The target was a biotin/lipoyl-containing protein from Bacteroidota, possibly a single domain of a longer protein; domains of this family typically carry their cofactor on a lysine. The binder was a nanobody, a single antibody domain that grips mainly through three loops, CDR1, CDR2 and CDR3. Residue numbers below simply count along each chain as shown. The structures and the shifts in binding described here all came from computation, and none was measured at the bench.

Target sequence: MVLSDNYDLLVERLGLSVNVEAATNEVTAPMPGLILEVLVEVGQEVTGGTPLLVLEAMKMENVLKADGEGTVKAIRVSKGDAVDKRQLLIEME

Starting nanobody sequence: DVQLQESGGGLVQAGGSLRLSCAASGSIDSFDITGWWRQAPGKEREFVARIDNRGRITLADSVKGRFTISIDSAENTLALQMNRLKPEDTAVYYCFAIDDVRYWGQGTQVTVSS

Computed backbone of the complex, before any changes:
């Protein structure tokens, strides 16, 4: 076996760990749009798939969902706010 | 494709009650959230009530203590029981359902006369 096989295994492990950590703390806008409704409250416990908010974008009312377990720490947006791609919407803890 | 159909609207005197129903083309239990919004003449659409798939209920402050939201699994419907109705409750009531997107019904008129 060549060194590249061991490196590939290490990258998978590191990538998985980094992805999990990055996904749990901040909910950001995947595209520019208008916040139509916030579906959660500060202090609410959520699991993967829990609807968080409704974003009007690309002529659809898209529902952003939690990536995993967490508790809503802060909500940085309100109904009626225009948001940009990657703008922070909800902080999780 | 999801289709939602409201029913149960009508004319009622102040202090009266109405029960709205919303039927879905699929199972109402399959959605993450279902609920109601309303729009009075000349006003923006406003939130009324929602219920999630864990049974968590959120009501607008203006209807707390008067309106009750529920899912009837046997009838496959979402319901809104509206008691002690006031003229300011006059509006078109819209059912909504949420999975990856939010779907809307066509609305049912509720008119509360004084």
């Amino acid at each position: 076996m060549v060194l590249s096989d061991n490196y590939d295994l290490l990258v998978e492990r590191l990538g998985l760990s980094v992805n999990v950590e990055a996904a749990t703390n901040e909910v950001t806008a995947p595209m520019p749009g208008l916040i139509l409704e916030v579906l959660v409250e500060v202090g609410q416990e959520v699991t993967g798939g829990t609807p968080l908010l409704v974003l009007e974008a690309m002529k659809m009312e898209n529902v952003l969902k939690a990536d995993g377990e967490g508790t809503v720490k802060a909500i940085r947006v309100s109904k009626g706010d225009a948001v940009d791609k990657r703008q922070l919407l909800i902080e999780m803890e | 494709d999801v289709q939602l159909q409201e029913s149960g609207g009508g004319l009622v005197q102040a202090g009266g009650s109405l029960r709205l129903s919303c039927a879905a083309s699929g199972s109402i239990d399959s959605f993450d959230i279902t609920g109601w919004w309303r729009q009075a003449p000349g006003k923006e659409r406003e939130f009324v009530a929602r219920i999630d798939n864990r049974g968590r209920i959120t009501l607008a402050d203006s209807v707390k203590g008067r309106f009750t939201i529920s899912i009837d699994s046997a009838e496959n419907t979402l319901a809104l029981q509206m008691n002690r109705l006031k003229p300011e409750d006059t509006a078109v009531y819209y059912c909504f359902a949420i999975d990856d997107v939010r779907y809307w019904g066509q609305g049912t008129q509720v008119t509360v006369s004084s």

The site on the target combined strands with the loops between them. Its greasy part was made of L39, P51, V54 and V63. Around that lay three acidic residues, E37, E41 and E61, one basic residue, K65, and a small polar loop running from T47 to T50.

The starting nanobody was modelled as matching this pattern. In CDR2, its R50 formed a salt bridge with target E37 and its R56 formed one with target E41, while R54 hydrogen-bonded to target T47. In CDR3, R102 bridged both E37 and E61 of the target, D100 paired with K65, and I98 sat against L39, P51 and V63. In CDR1, I33 touched L39 and P51, and D32 paired with K65. Two framework tryptophans, W37 and W104, contacted E37 and E61. This design served as the first running best.

The first candidate carried two substitutions, R56N in CDR2 and D100W in CDR3. Affinity of the binder for the target following this pair, with the running best as reference, was predicted to fall sharply, so neither was kept. R56 had paired with target E41 and rested on Q44; D100 had paired with K65 and shared a backbone hydrogen bond with V63. The model could not place the altered complex with confidence, so the new contacts are unknown. Both substitutions removed a charge that had an opposite partner, which may be the reason, but the pair does not show which one mattered more.

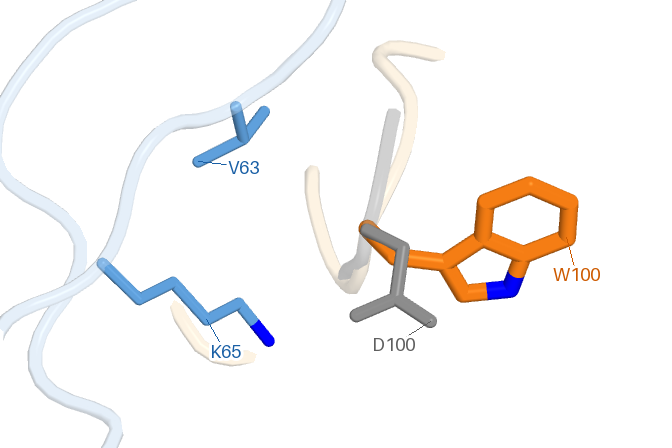
Close-up of D100W laid onto the earlier design's pose, with the old side chain in gray, the new one in orange and target residues V63 and K65 in blue. Dashes in these pictures mark polar contacts in a single prediction; the text counts only contacts that most of the models share.

The next candidate joined I98V and D99N, neighbors in CDR3. In our computational screen, the two together were predicted to weaken binding, and the running best stood. I98 had touched target L39, P51 and V63; V98 kept P51 and V63 but lost L39, plausibly because valine is smaller. The backbone of residue 99 hydrogen-bonded to K65 before and after. The contacts therefore point toward position 98, though the two were never separated.

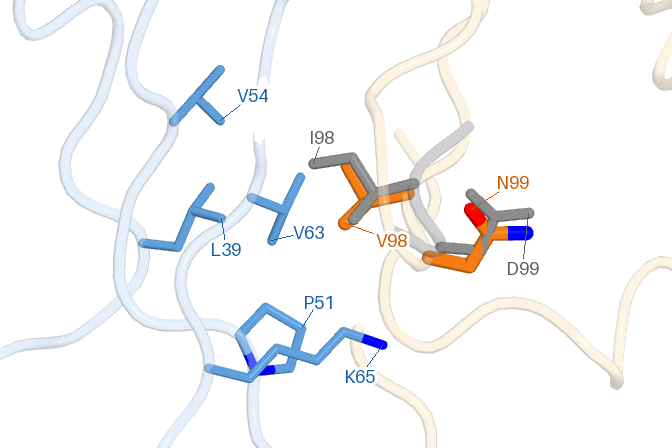
Close-up of I98V and D99N with target residues L39, P51, V54, V63 and K65.

Then came D32H in CDR1 with R102K in CDR3. Per the model, this pair probably lowers affinity for the target by a large margin, and it was dropped. D32 had paired with K65 and rested on P51. R102 had bridged E37 and E61, lain against V54 and E61, and shared a backbone hydrogen bond with E61. No reliable placement came back for the variant. Histidine gives up the negative charge facing K65, while lysine keeps arginine's positive charge but has a smaller polar head to share between two glutamates. Either could have contributed.

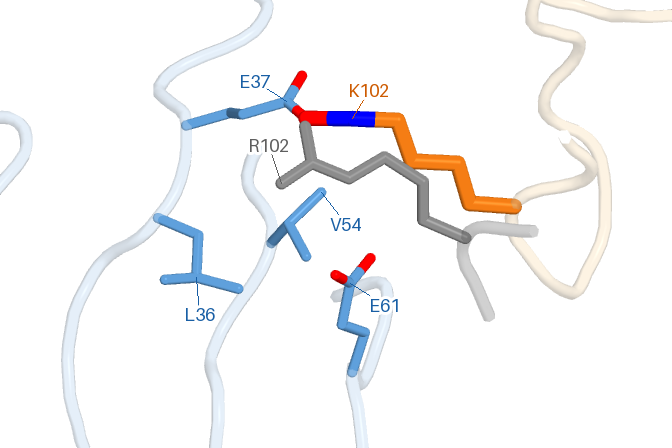
Close-up of R102K with target residues L36, E37, V54 and E61.

Another candidate paired R54N in CDR2 with I98M in CDR3. Computed for the two together: tighter binding to the target, by a clear step, and both were carried forward. R54 had hydrogen-bonded to T47, whereas N54 held no lasting contact. M98 kept L39 and V63, lost P51 and picked up V54, and R56 no longer rested on Q44. Methionine's longer, flexible side chain may suit the greasy patch, but the gain belongs to the pair, since neither substitution was tried alone.

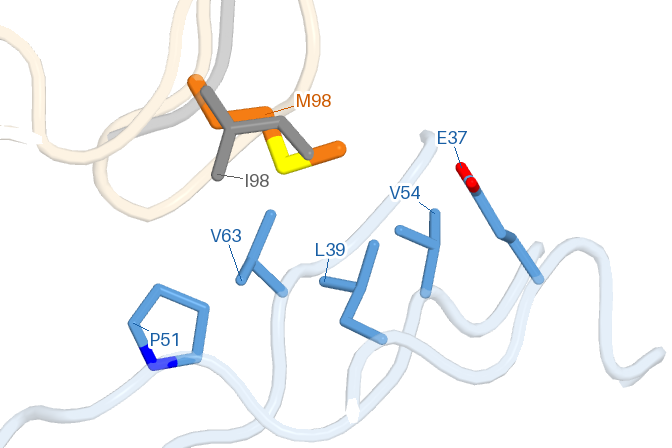
Close-up of I98M with target residues E37, L39, P51, V54 and V63.

V101I followed, a small enlargement in CDR3. The change seems, by prediction, to do nothing, and the running best kept its valine. V101 had made only glancing contact with M60, E61 and V63 of the target; I101 settled against M60 and N62. One extra carbon added some greasy contact, but apparently not enough to matter at this edge of the site.

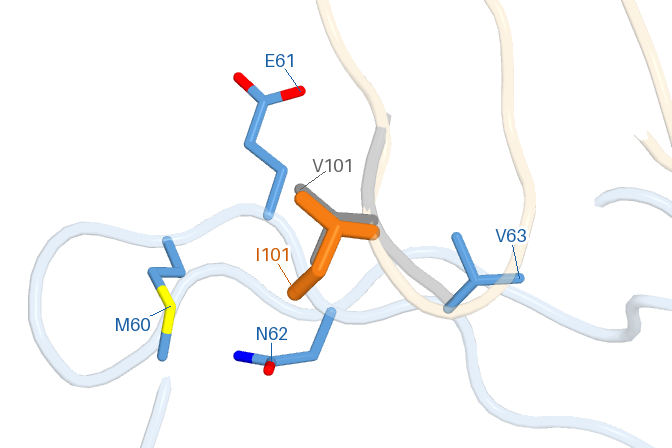
Close-up of V101I with target residues M60, E61, N62 and V63.

In the next candidate R102 became glycine. Affinity of the binder for the target following R102G, with the running best as reference, was predicted to drop steeply, and the arginine stayed. This single substitution took away the whole side chain that had bridged E37 and E61 and covered V54. The model no longer settled on a trustworthy pose, and the likely reason is that nothing was left to answer the two acidic residues.

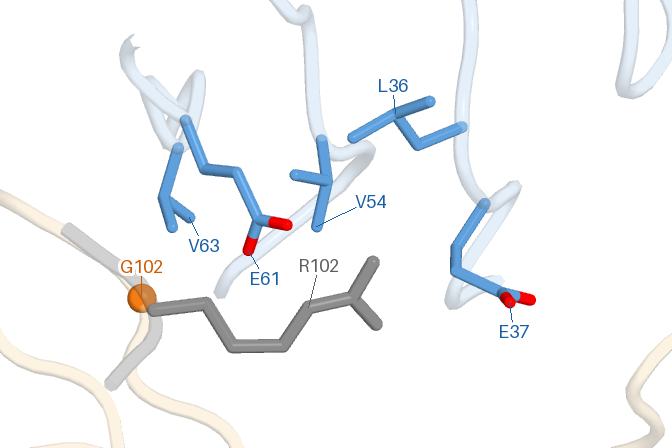
Close-up of R102G with target residues L36, E37, V54, E61 and V63.

R50T in CDR2 and R102I in CDR3 were then tried together. In our computational screen, the double substitution was predicted to weaken binding severely, and it was not adopted. R50 had paired with E37, and R102 with both E37 and E61. Threonine and isoleucine are uncharged, so E37 lost both of its positive partners, a plausible cause of the uncertain modelled placement. How the loss divides between the two positions cannot be read from this candidate.

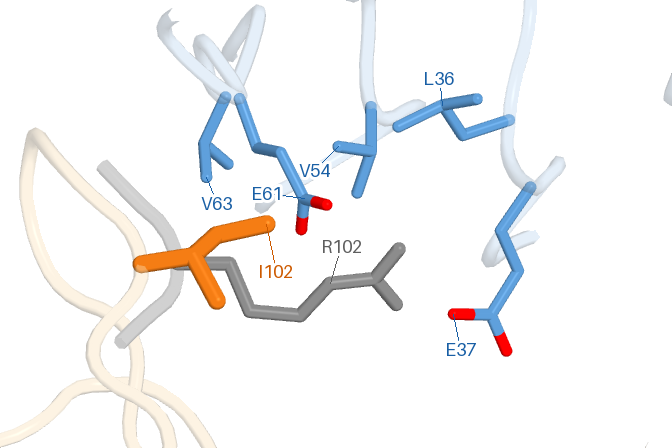
Close-up of R102I laid onto the earlier design's pose, with target residues L36, E37, V54, E61 and V63.

R102F put a large aromatic ring at the same CDR3 position. Per the model, it probably lowers affinity for the target a great deal, so the running best was unchanged. The ring has bulk that might have covered V54, but it has no charge to offer E37 or E61. That missing charge is the simplest explanation, although the variant's own contacts could not be modelled with confidence.

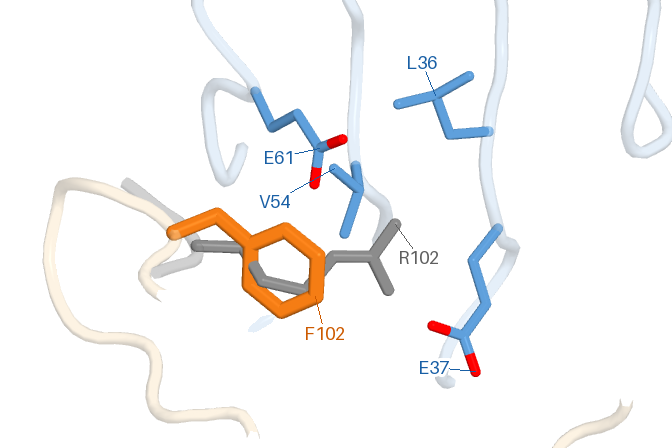
Close-up of R102F laid onto the earlier design's pose, with target residues L36, E37, V54 and E61.

Attention moved to CDR2 with R50S. Computed for R50S: much weaker binding to the target, and the arginine was retained. R50 had held a salt bridge with E37. Serine is short and neutral, so it could not replace that pairing, and the predicted complex lost its definition. With only this residue changed, the cost can be assigned to position 50.

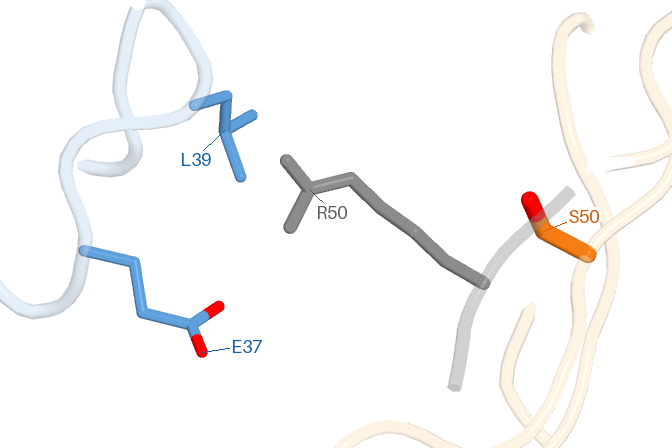
Close-up of R50S with target residues E37 and L39.

R102H returned to CDR3. The change seems to hurt badly, again by prediction, and it was set aside. Histidine can carry a positive charge but is mostly neutral near physiological pH, and it is shorter than arginine. It was probably a poor stand-in for a residue that had bridged E37 and E61 at once. No dependable pose was available to show what it touched instead.

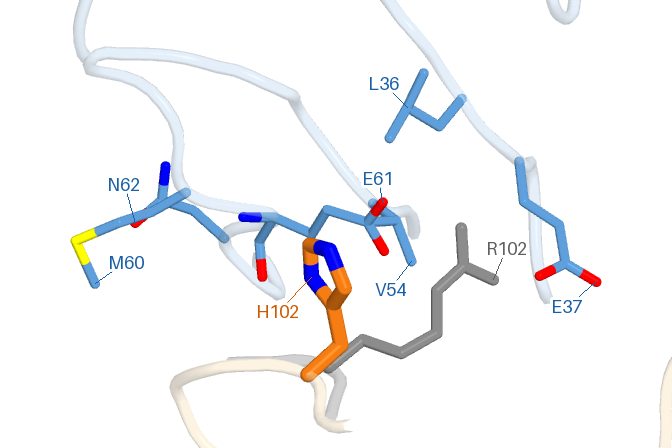
Close-up of R102H laid onto the earlier design's pose, with target residues L36, E37, V54, M60, E61 and N62.

D100I tested the acidic residue of CDR3 by itself. Affinity of the binder for the target following D100I, with the running best as reference, was predicted to decrease, though without the collapse seen at R102, and the aspartate stayed. I100 kept the backbone hydrogen bond with V63 but lost the salt bridge with K65. V101 gained contact with E61, which evidently did not compensate. A greasy side chain has no charge to pair with a lysine, which fits the loss.

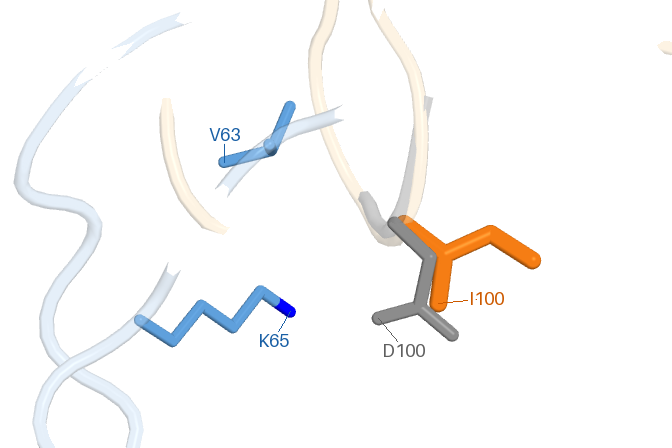
Close-up of D100I with target residues V63 and K65.

In R50M, the CDR2 arginine became a long but uncharged residue. In our computational screen, it was predicted to weaken binding greatly, and the running best was unchanged. Methionine preserves much of arginine's length, yet it cannot form the salt bridge with E37, and the pose became unreliable. Set beside R50S, this suggests that charge, and not just length, is needed here.

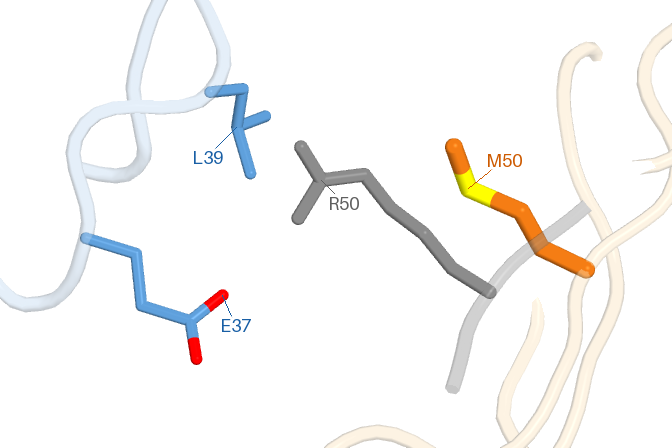
Close-up of R50M with target residues E37 and L39.

R102S placed a small polar residue in CDR3. Per the model, it probably lowers affinity for the target drastically, and it was rejected. Serine can hydrogen-bond, but it is short and carries no charge for E37 and E61. The variant could not be positioned with confidence, so this explanation rests on what R102 had been doing beforehand.

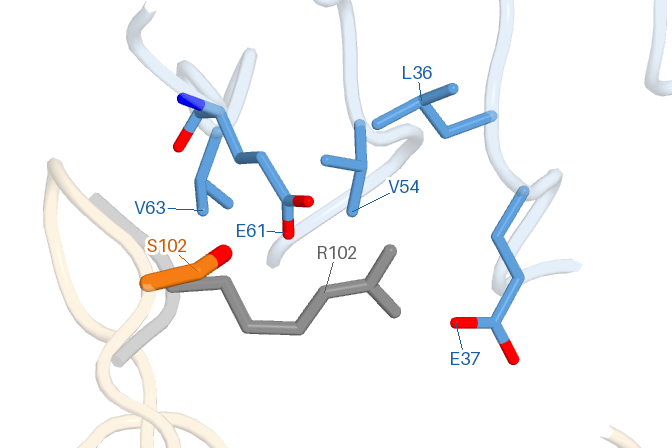
Close-up of R102S laid onto the earlier design's pose, with target residues L36, E37, V54, E61 and V63.

I33M altered the greasy residue of CDR1. Computed for I33M: tighter binding to the target, a clear improvement, and M33 joined the running best. I33 had touched only P51 in the current design; M33 reached both L39 and P51, as its longer side chain might allow. N54 now hydrogen-bonded to T47 and T50, and D32 rested on K65. The backbone hydrogen bond from D99 to K65 disappeared, a loss the design apparently tolerated.

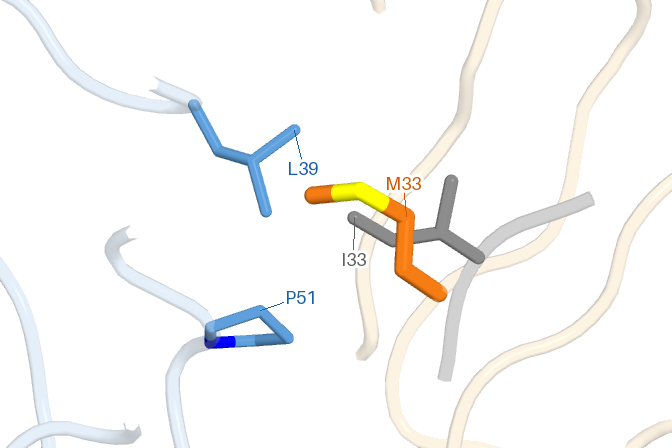
Close-up of I33M with target residues L39 and P51.

N54H then changed the CDR2 asparagine that had just gained those contacts. The change seems to hurt, to a moderate degree by prediction, and N54 stayed. H54 kept the hydrogen bond to T47 but lost the one to T50, and D32 no longer rested on K65. The bulkier ring may fit less neatly beside the small threonine and glycine loop.

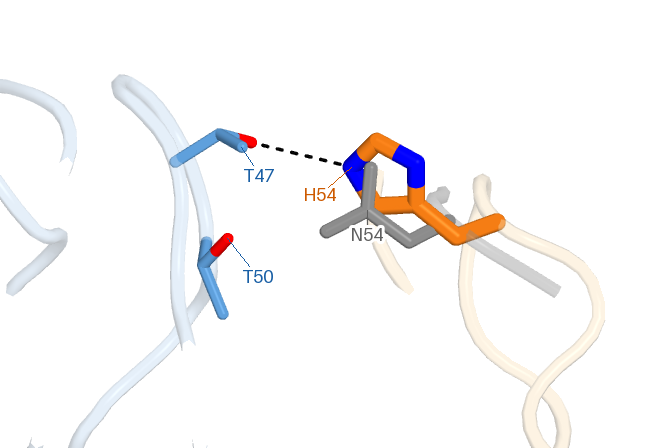
Close-up of N54H with target residues T47 and T50.

The following candidate combined M33E in CDR1 with R56G in CDR2. Affinity of the binder for the target following this pair, with the running best as reference, was predicted to fall heavily, and both were discarded. E33 only grazed P51, where M33 had covered L39 and P51. G56 lost the salt bridge with E41 and the contact with Q44. R50 also lost its bridge to E37, while binder E44 gained one with target K79. A charged residue against a greasy patch is an unlikely fit, but the shares of the two substitutions remain unresolved.

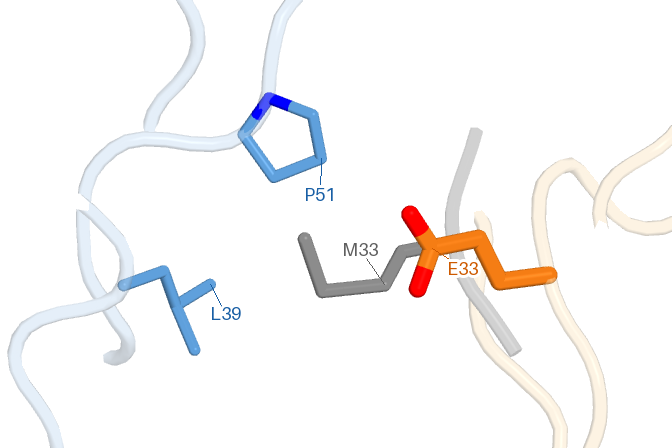
Close-up of M33E with target residues L39 and P51.

D32N replaced the CDR1 aspartate with its neutral counterpart. In our computational screen, it was predicted to strengthen binding, again by a clear step, and N32 was carried forward. The salt bridge with K65 was lost, but N32 still rested on K65 and P51, and its side chain gained a hydrogen bond to the backbone of G49. Nearby, N53 gained hydrogen bonds to the backbone of G48 and to T50. These polar contacts with the loop may have outweighed the lost charge pair.

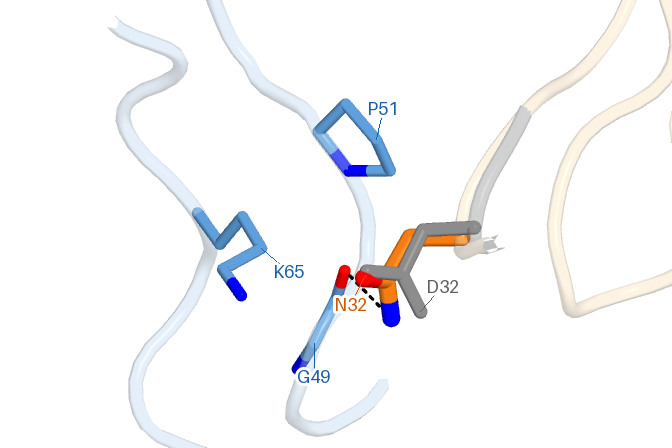
Close-up of D32N with target residues G49, P51 and K65.

One more candidate combined N54H in CDR2 with R102K in CDR3. Per the model, the pair probably lowers affinity for the target very strongly, and the running best was kept. N54 had contacted T47 and T50, and R102 had bridged E37 and E61. No firm pose emerged. N54H alone had cost much less, so R102K probably accounts for much of the drop: lysine retains the charge but may not serve two glutamates as arginine does.

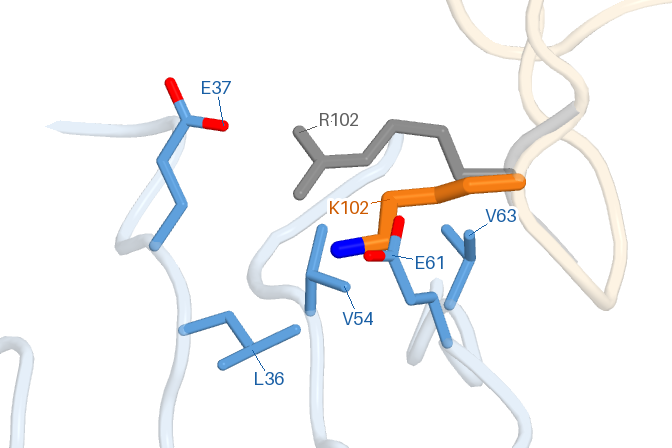
Close-up of R102K laid onto the earlier design's pose, with target residues L36, E37, V54, E61 and V63.

That was the last candidate, and the overall best was the design carrying D32N, I33M, R54N and I98M. It was predicted to bind far better than the starting nanobody, with a confidently modelled interface.

Final nanobody sequence: DVQLQESGGGLVQAGGSLRLSCAASGSIDSFNMTGWWRQAPGKEREFVARIDNNGRITLADSVKGRFTISIDSAENTLALQMNRLKPEDTAVYYCFAMDDVRYWGQGTQVTVSS

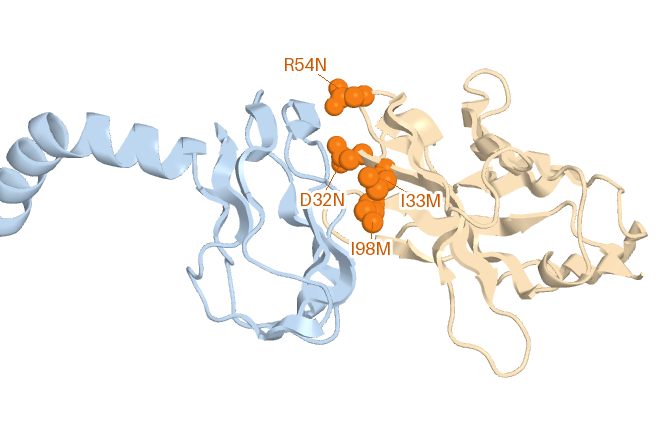
The whole final complex, with the target in pale blue, the binder in pale orange and the side chains that differ from the start as orange spheres.

Taken together, the predictions favor a binder that meets this target's acidic residues with arginines. R102, facing E37 and E61, was the most thoroughly tested position: glycine, phenylalanine, histidine and serine each brought a large predicted loss alone, as did isoleucine and lysine in pairs. R50, opposite E37, was nearly as demanding, with serine and methionine failing alone and threonine failing in a pair. R56, opposite E41, looks worth keeping, but it was changed only alongside other residues, so its own weight is uncertain.

Near K65, the predictions favor an acidic residue at position 100, where isoleucine cost affinity. They do not require one at position 32, where asparagine did better by also reaching the G49 backbone. Facing the loop from T47 to T50, small amides look well suited: N32, N53 and N54 all contacted it in the final model, and histidine at position 54 was worse. Over L39, P51, V54 and V63, long, flexible, greasy side chains are favored. Methionine at 33 helped by itself, while methionine at 98 arrived with R54N and shares the credit. Position 101 tolerated a slightly larger greasy residue without benefit.

What to avoid, on this evidence, is removing the arginine at 50 or 102, even for a residue of similar length or, at 102, probably even for one of similar charge. Placing an acid against the greasy patch also looks unwise, though that was seen only in a pair.